Biochemist: The target is a HicB family antitoxin from a Dehalococcoidia toxin-antitoxin system, with this sequence: MMVTAKNNLEEKIEYYINLPYTMTIKHRPEQGGYYVAGYIELPDLTMTGDTPEEAVRELLNERRDWFKTCLSLGIKIPLPVDTPRYSGEIRVRMPPSLHQTLAQRAASEGVSLNQYMVTGLARAVGLDK

The starting design is a 63-residue minibinder: MDEILEIIERRLKKFMNAVKRALQALSGGGSSSKERSQELEDVENQARFLKRLIKAFLEKKAQ

Predicted complex (target, then binder):
Amino acid sequence: MMVTAKNNLEEKIEYYINLPYTMTIKHRPEQGGYYVAGYIELPDLTMTGDTPEEAVRELLNERRDWFKTCLSLGIKIPLPVDTPRYSGEIRVRMPPSLHQTLAQRAASEGVSLNQYMVTGLARAVGLDK
Amino acid sequence: MDEILEIIERRLKKFMNAVKRALQALSGGGSSSKERSQELEDVENQARFLKRLIKAFLEKKAQ
Repeated sequence: MMVTAKNNLEEKIEYYINLPYTMTIKHRPEQGGYYVAGYIELPDLTMTGDTPEEAVRELLNERRDWFKTCLSLGIKIPLPVDTPRYSGEIRVRMPPSLHQTLAQRAASEGVSLNQYMVTGLARAVGLDK
Repeated sequence: MDEILEIIERRLKKFMNAVKRALQALSGGGSSSKERSQELEDVENQARFLKRLIKAFLEKKAQ
């Protein structure tokens, strides 16, 4: 059976696989040394290996089943620490000449620089008009 | 529910296989200290995940 629900599950699995999780590799020097590969955000997903490369390979092989299991059981999968939360605030660096032009046009329209920029960006992405 | 039990059974089998490997490493006599520690860490990892799966199953059954 071509399982449509499994296709949706597969898409969710791929979403998490492509998130920017922070991989860790820890050396366990005790008892002759081995390596533990995991992700900072996913403490229950770790694999070991005799070399860093083996530990990572085992991690990558295991993570798909790990995500599938979590999604199937409704276990919350943490997002990466660096996953952007959209606060609505960003810092923009621009050429000084552009900054001057934006400030002058905002002033001529009687709005703040921030308001002028927000309106222009909204138009550029199709949210205005 | 049968799908959840099937998933838990699969993960339980993985846990039991990790336990079997750890027991072989501990009782094999020729196994290195590294090999024993590595296999025990794998058991701990599988046990932690299995605990979370069982908790999730019990929460769904309580609904």

What does the site look like?

Structural biologist: The target's strands present R28, Y34, T46 and T48, with acidic D44 and D50 in loops. A helix carries acidic E62 and D65, then W66, T69, C70 and L73, with I75 just beyond. All the structures and binding effects we discuss are computed estimates, untested by experiment.

Biochemist: What does R11H do in the binder's first helix?

Structural biologist: Predicted binding is about the same. Neither the long, positive arginine nor the shorter histidine gives a reliable placement on the target, so there are no contacts to interpret. The starting sequence remains our working design.

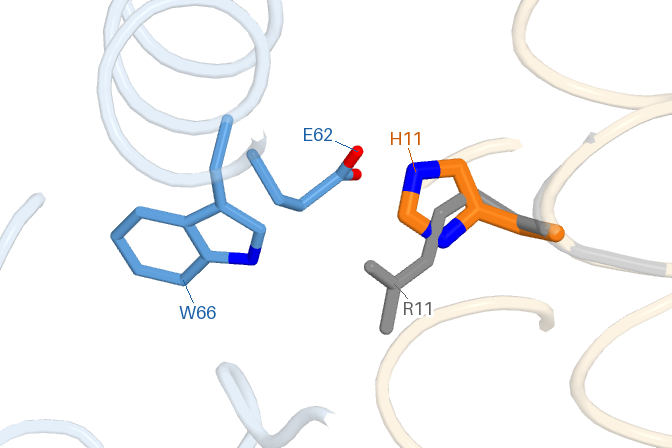
R11H near target E62 and W66, with the earlier binder overlaid on the mutant's pose, the old side chain gray, the new one orange and target residues blue. The close-ups each come from a single predicted structure, whose polar contacts are dashed; the discussion ignores those that don't recur across predictions.

Biochemist: And F49E, in the second helix?

Structural biologist: That mutant is predicted to bind worse and is set aside. An aromatic ring gives way to a negative charge, but with both placements uncertain, no particular contact explains the result.

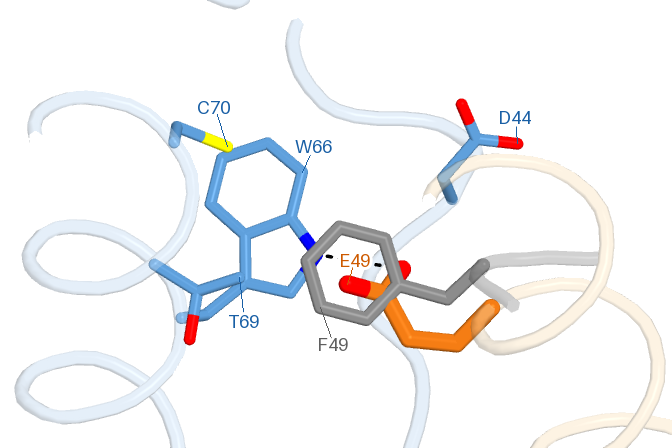
F49E beside target D44, W66, T69 and C70.

Biochemist: What about I4D, near the start of the first helix?

Structural biologist: It comes out ahead in the prediction and becomes the working design. The binder now adopts a credible pose, with its D4 against target L73. That contact hardly explains the gain, though aspartate often suits a helix's amino-terminal end.

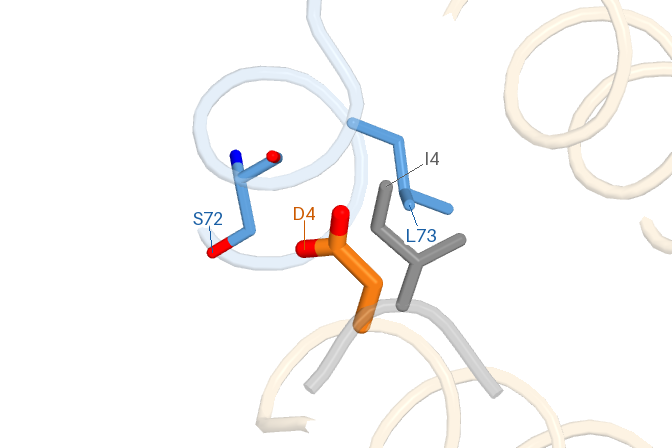
I4D beside target S72 and L73.

Biochemist: How do E41Q, R52E and A56F fare together?

Structural biologist: Predicted binding is far weaker, so none is kept. In the working design's second helix, E41 forms a salt bridge with target R28 and a hydrogen bond with Y34, R52 pairs with target D44, and A56 rests against target I75. The mutant has no dependable pose. Neutralizing one charge, reversing another and adding bulk could each contribute.

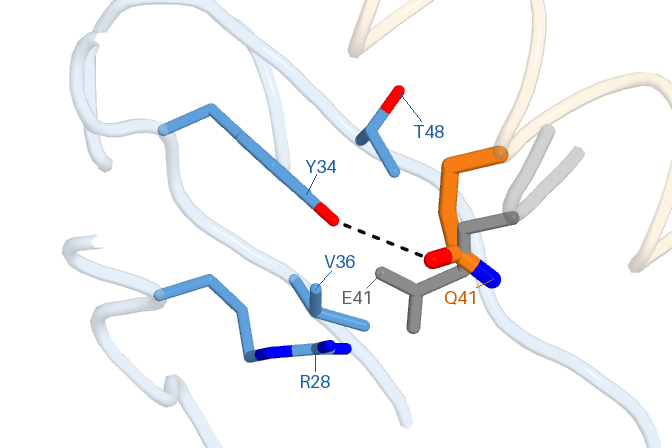
E41Q among target R28, Y34, V36 and T48.

Biochemist: What happens with F49Y?

Structural biologist: It is expected to be a weaker binder, and phenylalanine stays. Binder F49 nestles against target W66, T69 and C70, whereas the tyrosine mutant cannot be placed reliably. This largely nonpolar patch may accommodate the added hydroxyl poorly.

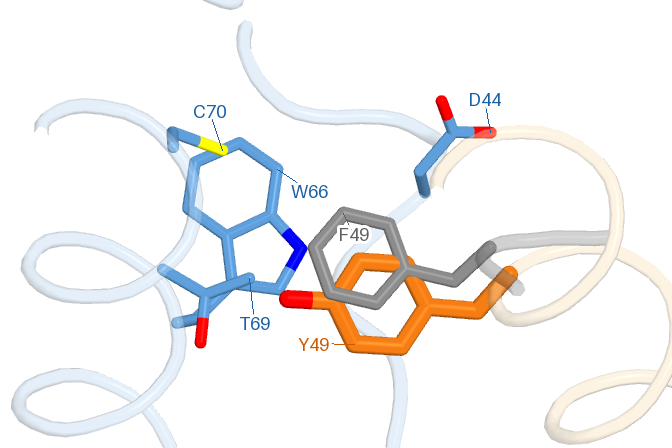
F49Y beside target D44, W66, T69 and C70.

Biochemist: And R11L?

Structural biologist: The prediction is essentially level, leaving the working design unchanged. Binder R11 forms salt bridges with target E62 and D65, while leucine finds no lasting partner. The pose shifts, and binder K14 loses its bridges to those acids too. New contacts may compensate: binder E3, D4 and I7 meet target K68, S72 and D65, respectively.

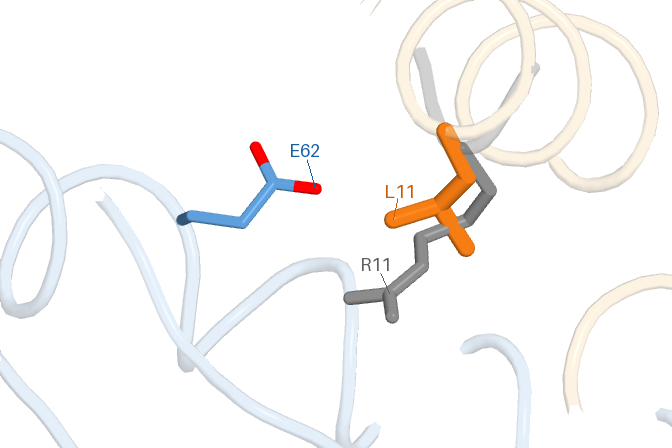
R11L near target E62, with the earlier binder overlaid on the mutant's pose.

Biochemist: Suppose R11M comes with S33A and R48K?

Structural biologist: That combination falls behind in the prediction and is dropped. Beforehand, binder R11 pairs with target E62 and D65, S33 grazes target Q31, and R48 bridges to target D44. Afterwards the pose is uncertain. Disturbed charge pairing is plausible, but no single substitution can be blamed.

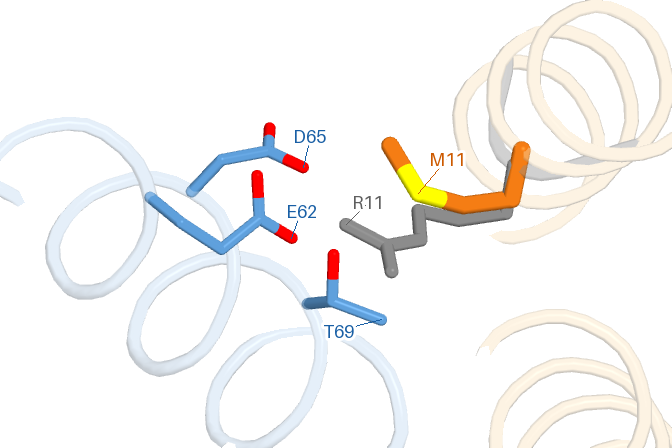
R11M near target E62, D65 and T69, with the mutant overlaid on the earlier pose.

Biochemist: What does F49K do?

Structural biologist: It is predicted to bind far worse, so F49 remains. The ring lying against target W66, T69 and C70 becomes a flexible, charged chain, and the binder loses its defined placement. Together with glutamate and tyrosine, this suggests that the patch disfavors a charged or hydroxyl tip.

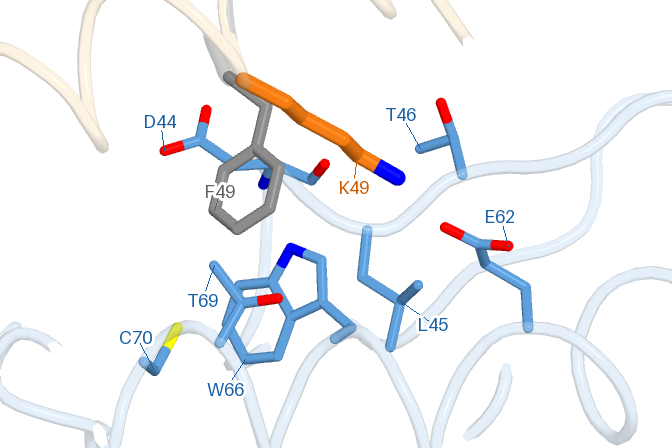
F49K near target D44, W66, T69 and C70, with the mutant overlaid on the earlier pose.

Biochemist: How about K34R with Q38R, early in the second helix?

Structural biologist: Predicted binding is stronger, and both join the working design. Binder R34 preserves lysine's backbone hydrogen bond with target Q31 and its salt bridge with D50. Binder R38 keeps glutamine's contacts with target Y34 and T48, adding contact with G49, a hydrogen bond to the T48 backbone, and salt bridges with D50 and E54. A long, positive side chain suits those acids, although the substitutions are not assessed separately.

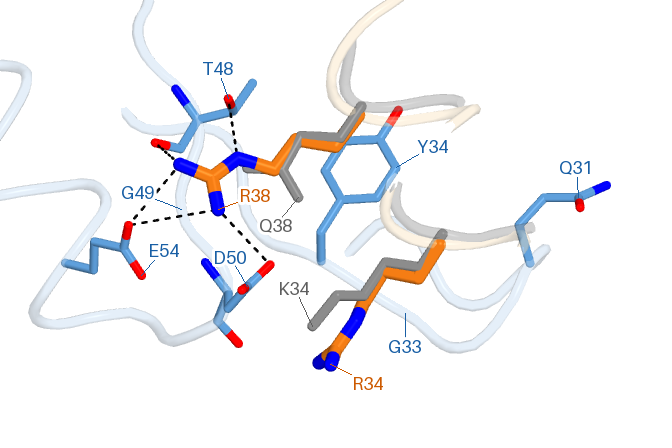
K34R and Q38R among target Q31, G33, Y34, T48, G49, D50 and E54.

Biochemist: What about R11W?

Structural biologist: This mutant is expected to be a stronger binder and is carried forward. Arginine's salt bridges disappear, but tryptophan lies across target E62, D65, W66 and T69 and hydrogen-bonds to T69. Binder D42 also gains a hydrogen bond to target T48. The broad indole may supply coverage that histidine, leucine and methionine cannot, though those appear in earlier backgrounds.

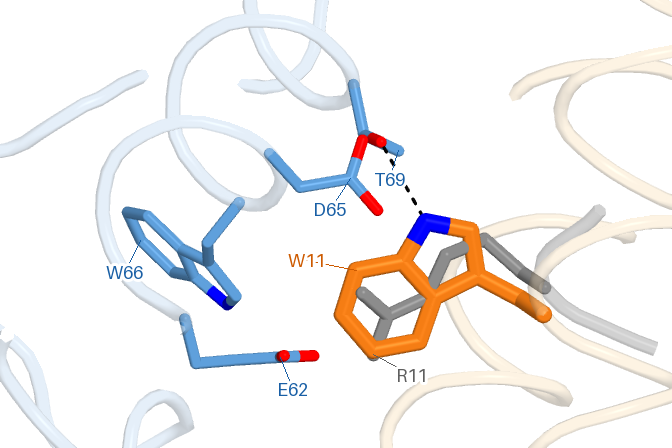
R11W beside target E62, D65, W66 and T69.

Biochemist: And S37A, E41L and R52L together?

Structural biologist: They come out far behind in the prediction and are discarded. Binder position 37 trades its contact with target Y34 for one with Q31. The leucines at 41 and 52 still touch target Y34 and I75, respectively, but cannot form the salt bridges with R28 and D44 or E41's hydrogen bond to Y34. Binder D42 also releases target T48. Nonpolar contact alone seems a poor replacement for this polar network.

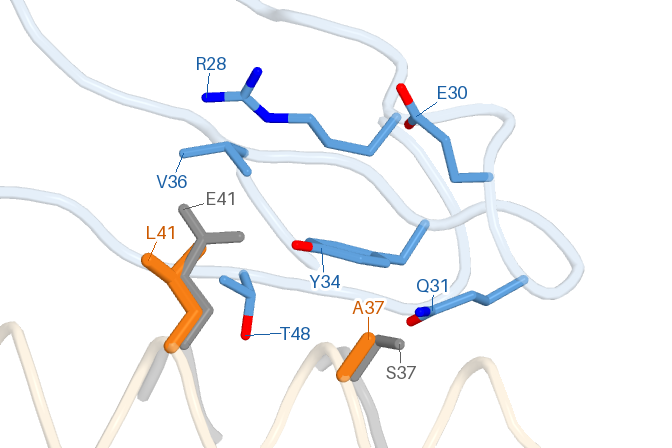
E41L and S37A among target R28, E30, Q31, Y34, V36 and T48.

Biochemist: What does N45L do, midway along the second helix?

Structural biologist: Predicted binding hardly changes, so the working design keeps asparagine. Its hydrogen bond to target T46 is exchanged for leucine's nonpolar contact with the same residue. Threonine offers both a hydroxyl and a methyl group, which may explain why either partner serves.

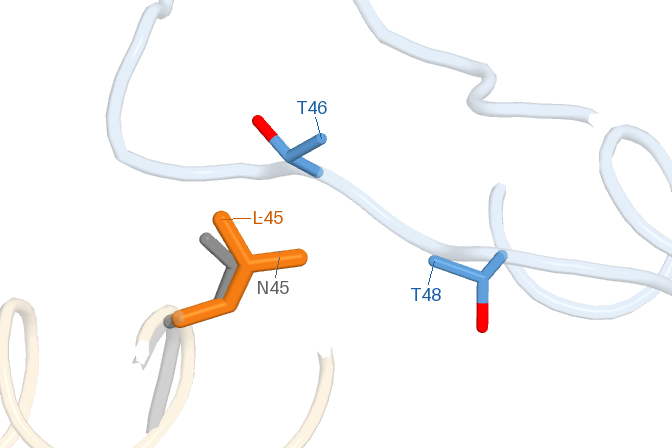
N45L beside target T46 and T48.

Biochemist: What if N45L is combined with S33Q and L53V?

Structural biologist: That mutant is predicted to bind better and becomes the working design. Binder Q33 rests against target Q31, which serine only brushes, and L45 again meets target T46. The smaller V53 retains target L73 but gives up T69, while binder R10 gains contact with target D65. Since N45L alone is neutral, the benefit presumably involves the other substitutions or the combination.

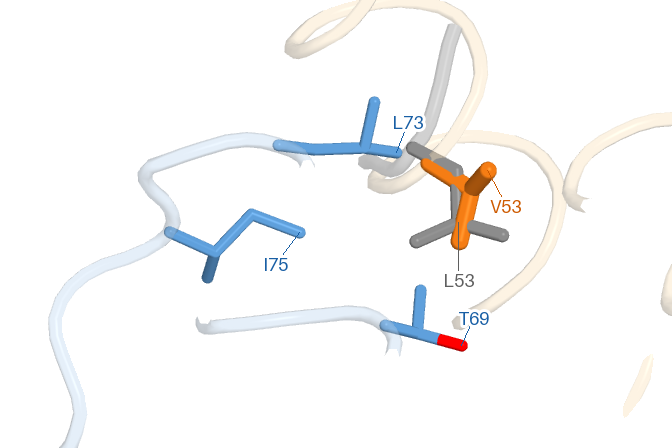
L53V beside target T69, L73 and I75.

Biochemist: How do L12K and F49W fare?

Structural biologist: They roughly tie with the working design in the prediction, and neither is adopted. Binder position 12 has no persistent target contact either way. W49 keeps phenylalanine's contacts with target D44, W66, T69 and C70 and also reaches I75. Meanwhile, target L73 loses binder I7 and V53 but gains F57, and V53 moves to target T69, so gains and losses may cancel.

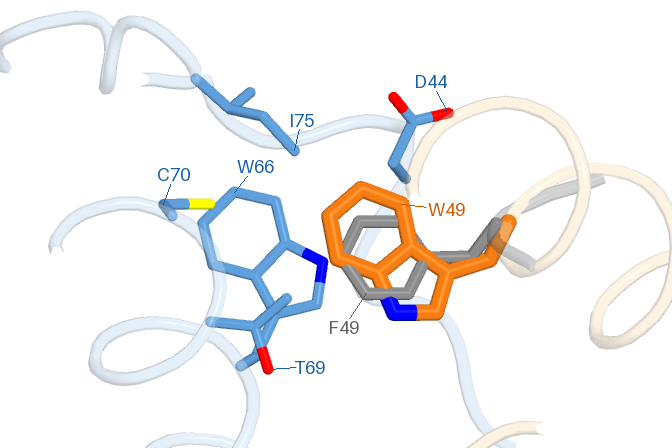
F49W among target D44, W66, T69, C70 and I75.

Biochemist: What about D42Q, R52K and A56P?

Structural biologist: Predicted binding is weaker, so the working design stands. Binder Q42 still hydrogen-bonds to target T48, and K52 still pairs with target D44, but positions 52 and 56 both lose target I75. Binder R38 also loses its hydrogen bonds to target T48 and its bridge to E54. Proline may distort the helix, though its effect is not isolated.

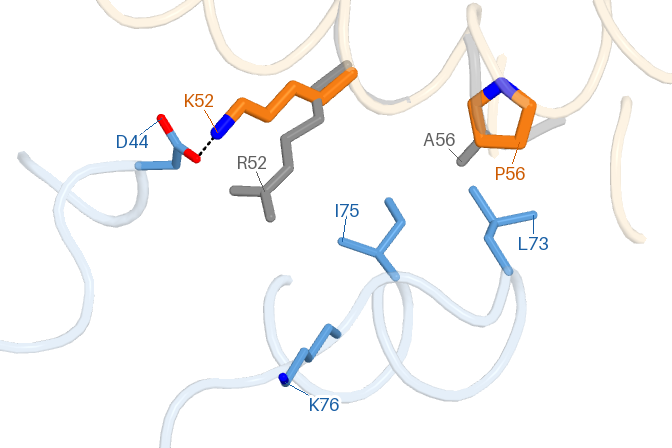
R52K and A56P near target D44, L73, I75 and K76.

Biochemist: And F49W by itself?

Structural biologist: It is expected to bind about equally well, and F49 stays. The added contact with target I75 and the rearrangement around L73 both recur, suggesting that L12K matters little. The patch appears to accept a larger, mostly nonpolar ring without rewarding it.

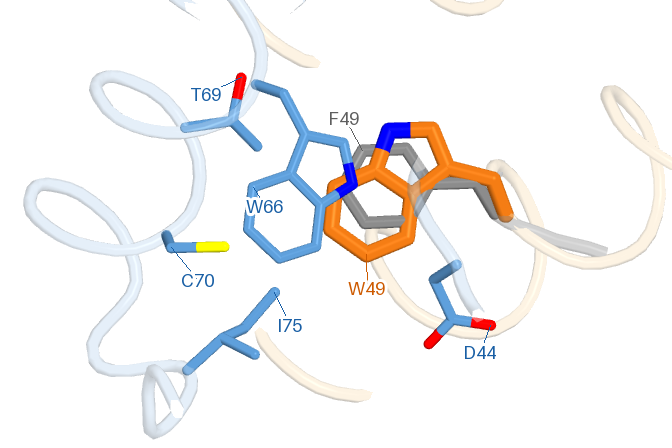
F49W as a single substitution beside target D44, W66, T69, C70 and I75.

Biochemist: What happens with K14R, S37M and R38T?

Structural biologist: The mutant is predicted to bind far worse and is not kept. Binder R14 preserves the bridges to target E62 and D65, and M37 leans against target Q31 and Y34. The short T38, however, touches only target T48, losing arginine's hydrogen bonds and its bridges to D50 and E54. Binder E41 also loses its pairing with target R28. Removing R38 is a plausible cause, but the other substitutions may contribute.

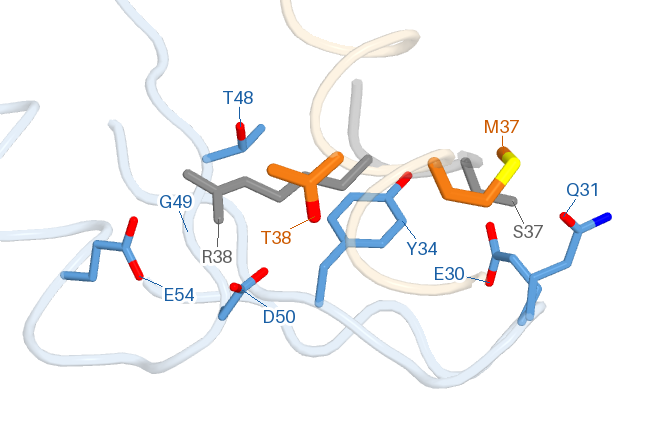
R38T and S37M among target E30, Q31, Y34, T48, G49, D50 and E54.

Biochemist: Which design is best overall?

Structural biologist: The one carrying I4D, R11W, S33Q, K34R, Q38R, N45L and L53V. Its interface is modeled with confidence, and its predicted binding is far stronger than the starting design's: MDEDLEIIERWLKKFMNAVKRALQALSGGGSSQRERSRELEDVELQARFLKRVIKAFLEKKAQ

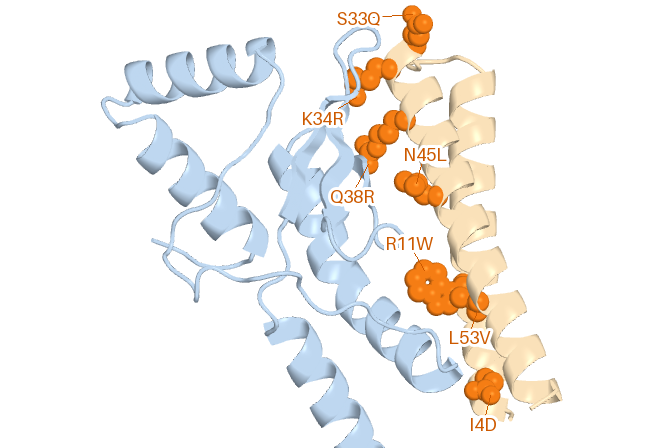
The final complex, with the target pale blue, the binder pale orange and side chains that differ from the start as orange spheres.

Biochemist: So what does this target want from a binder?

Structural biologist: The predictions favor aromatic contact with the target's helix, surrounded by matched charges. Binder W11 and F49 both meet target W66 and T69, with tryptophan also tolerated at 49. Binder D4, I7 and V53 gather around target L73, small A56 meets target I75, and positive R10 and K14 face the acidic patch of target E62 and D65.

Along the second helix, they favor arginines at 34 and 38 for target D50, with R38 also reaching T48 and E54, glutamate at 41 for target R28 and Y34, and arginine at 52 for target D44. Binder position 45 accepts asparagine or leucine.

They disfavor a charge or a tyrosine at 49. The remaining warnings come from combined substitutions and are individually less certain: avoid shortening R38, removing the charges at 41 and 52, or placing proline or a bulky ring at 56.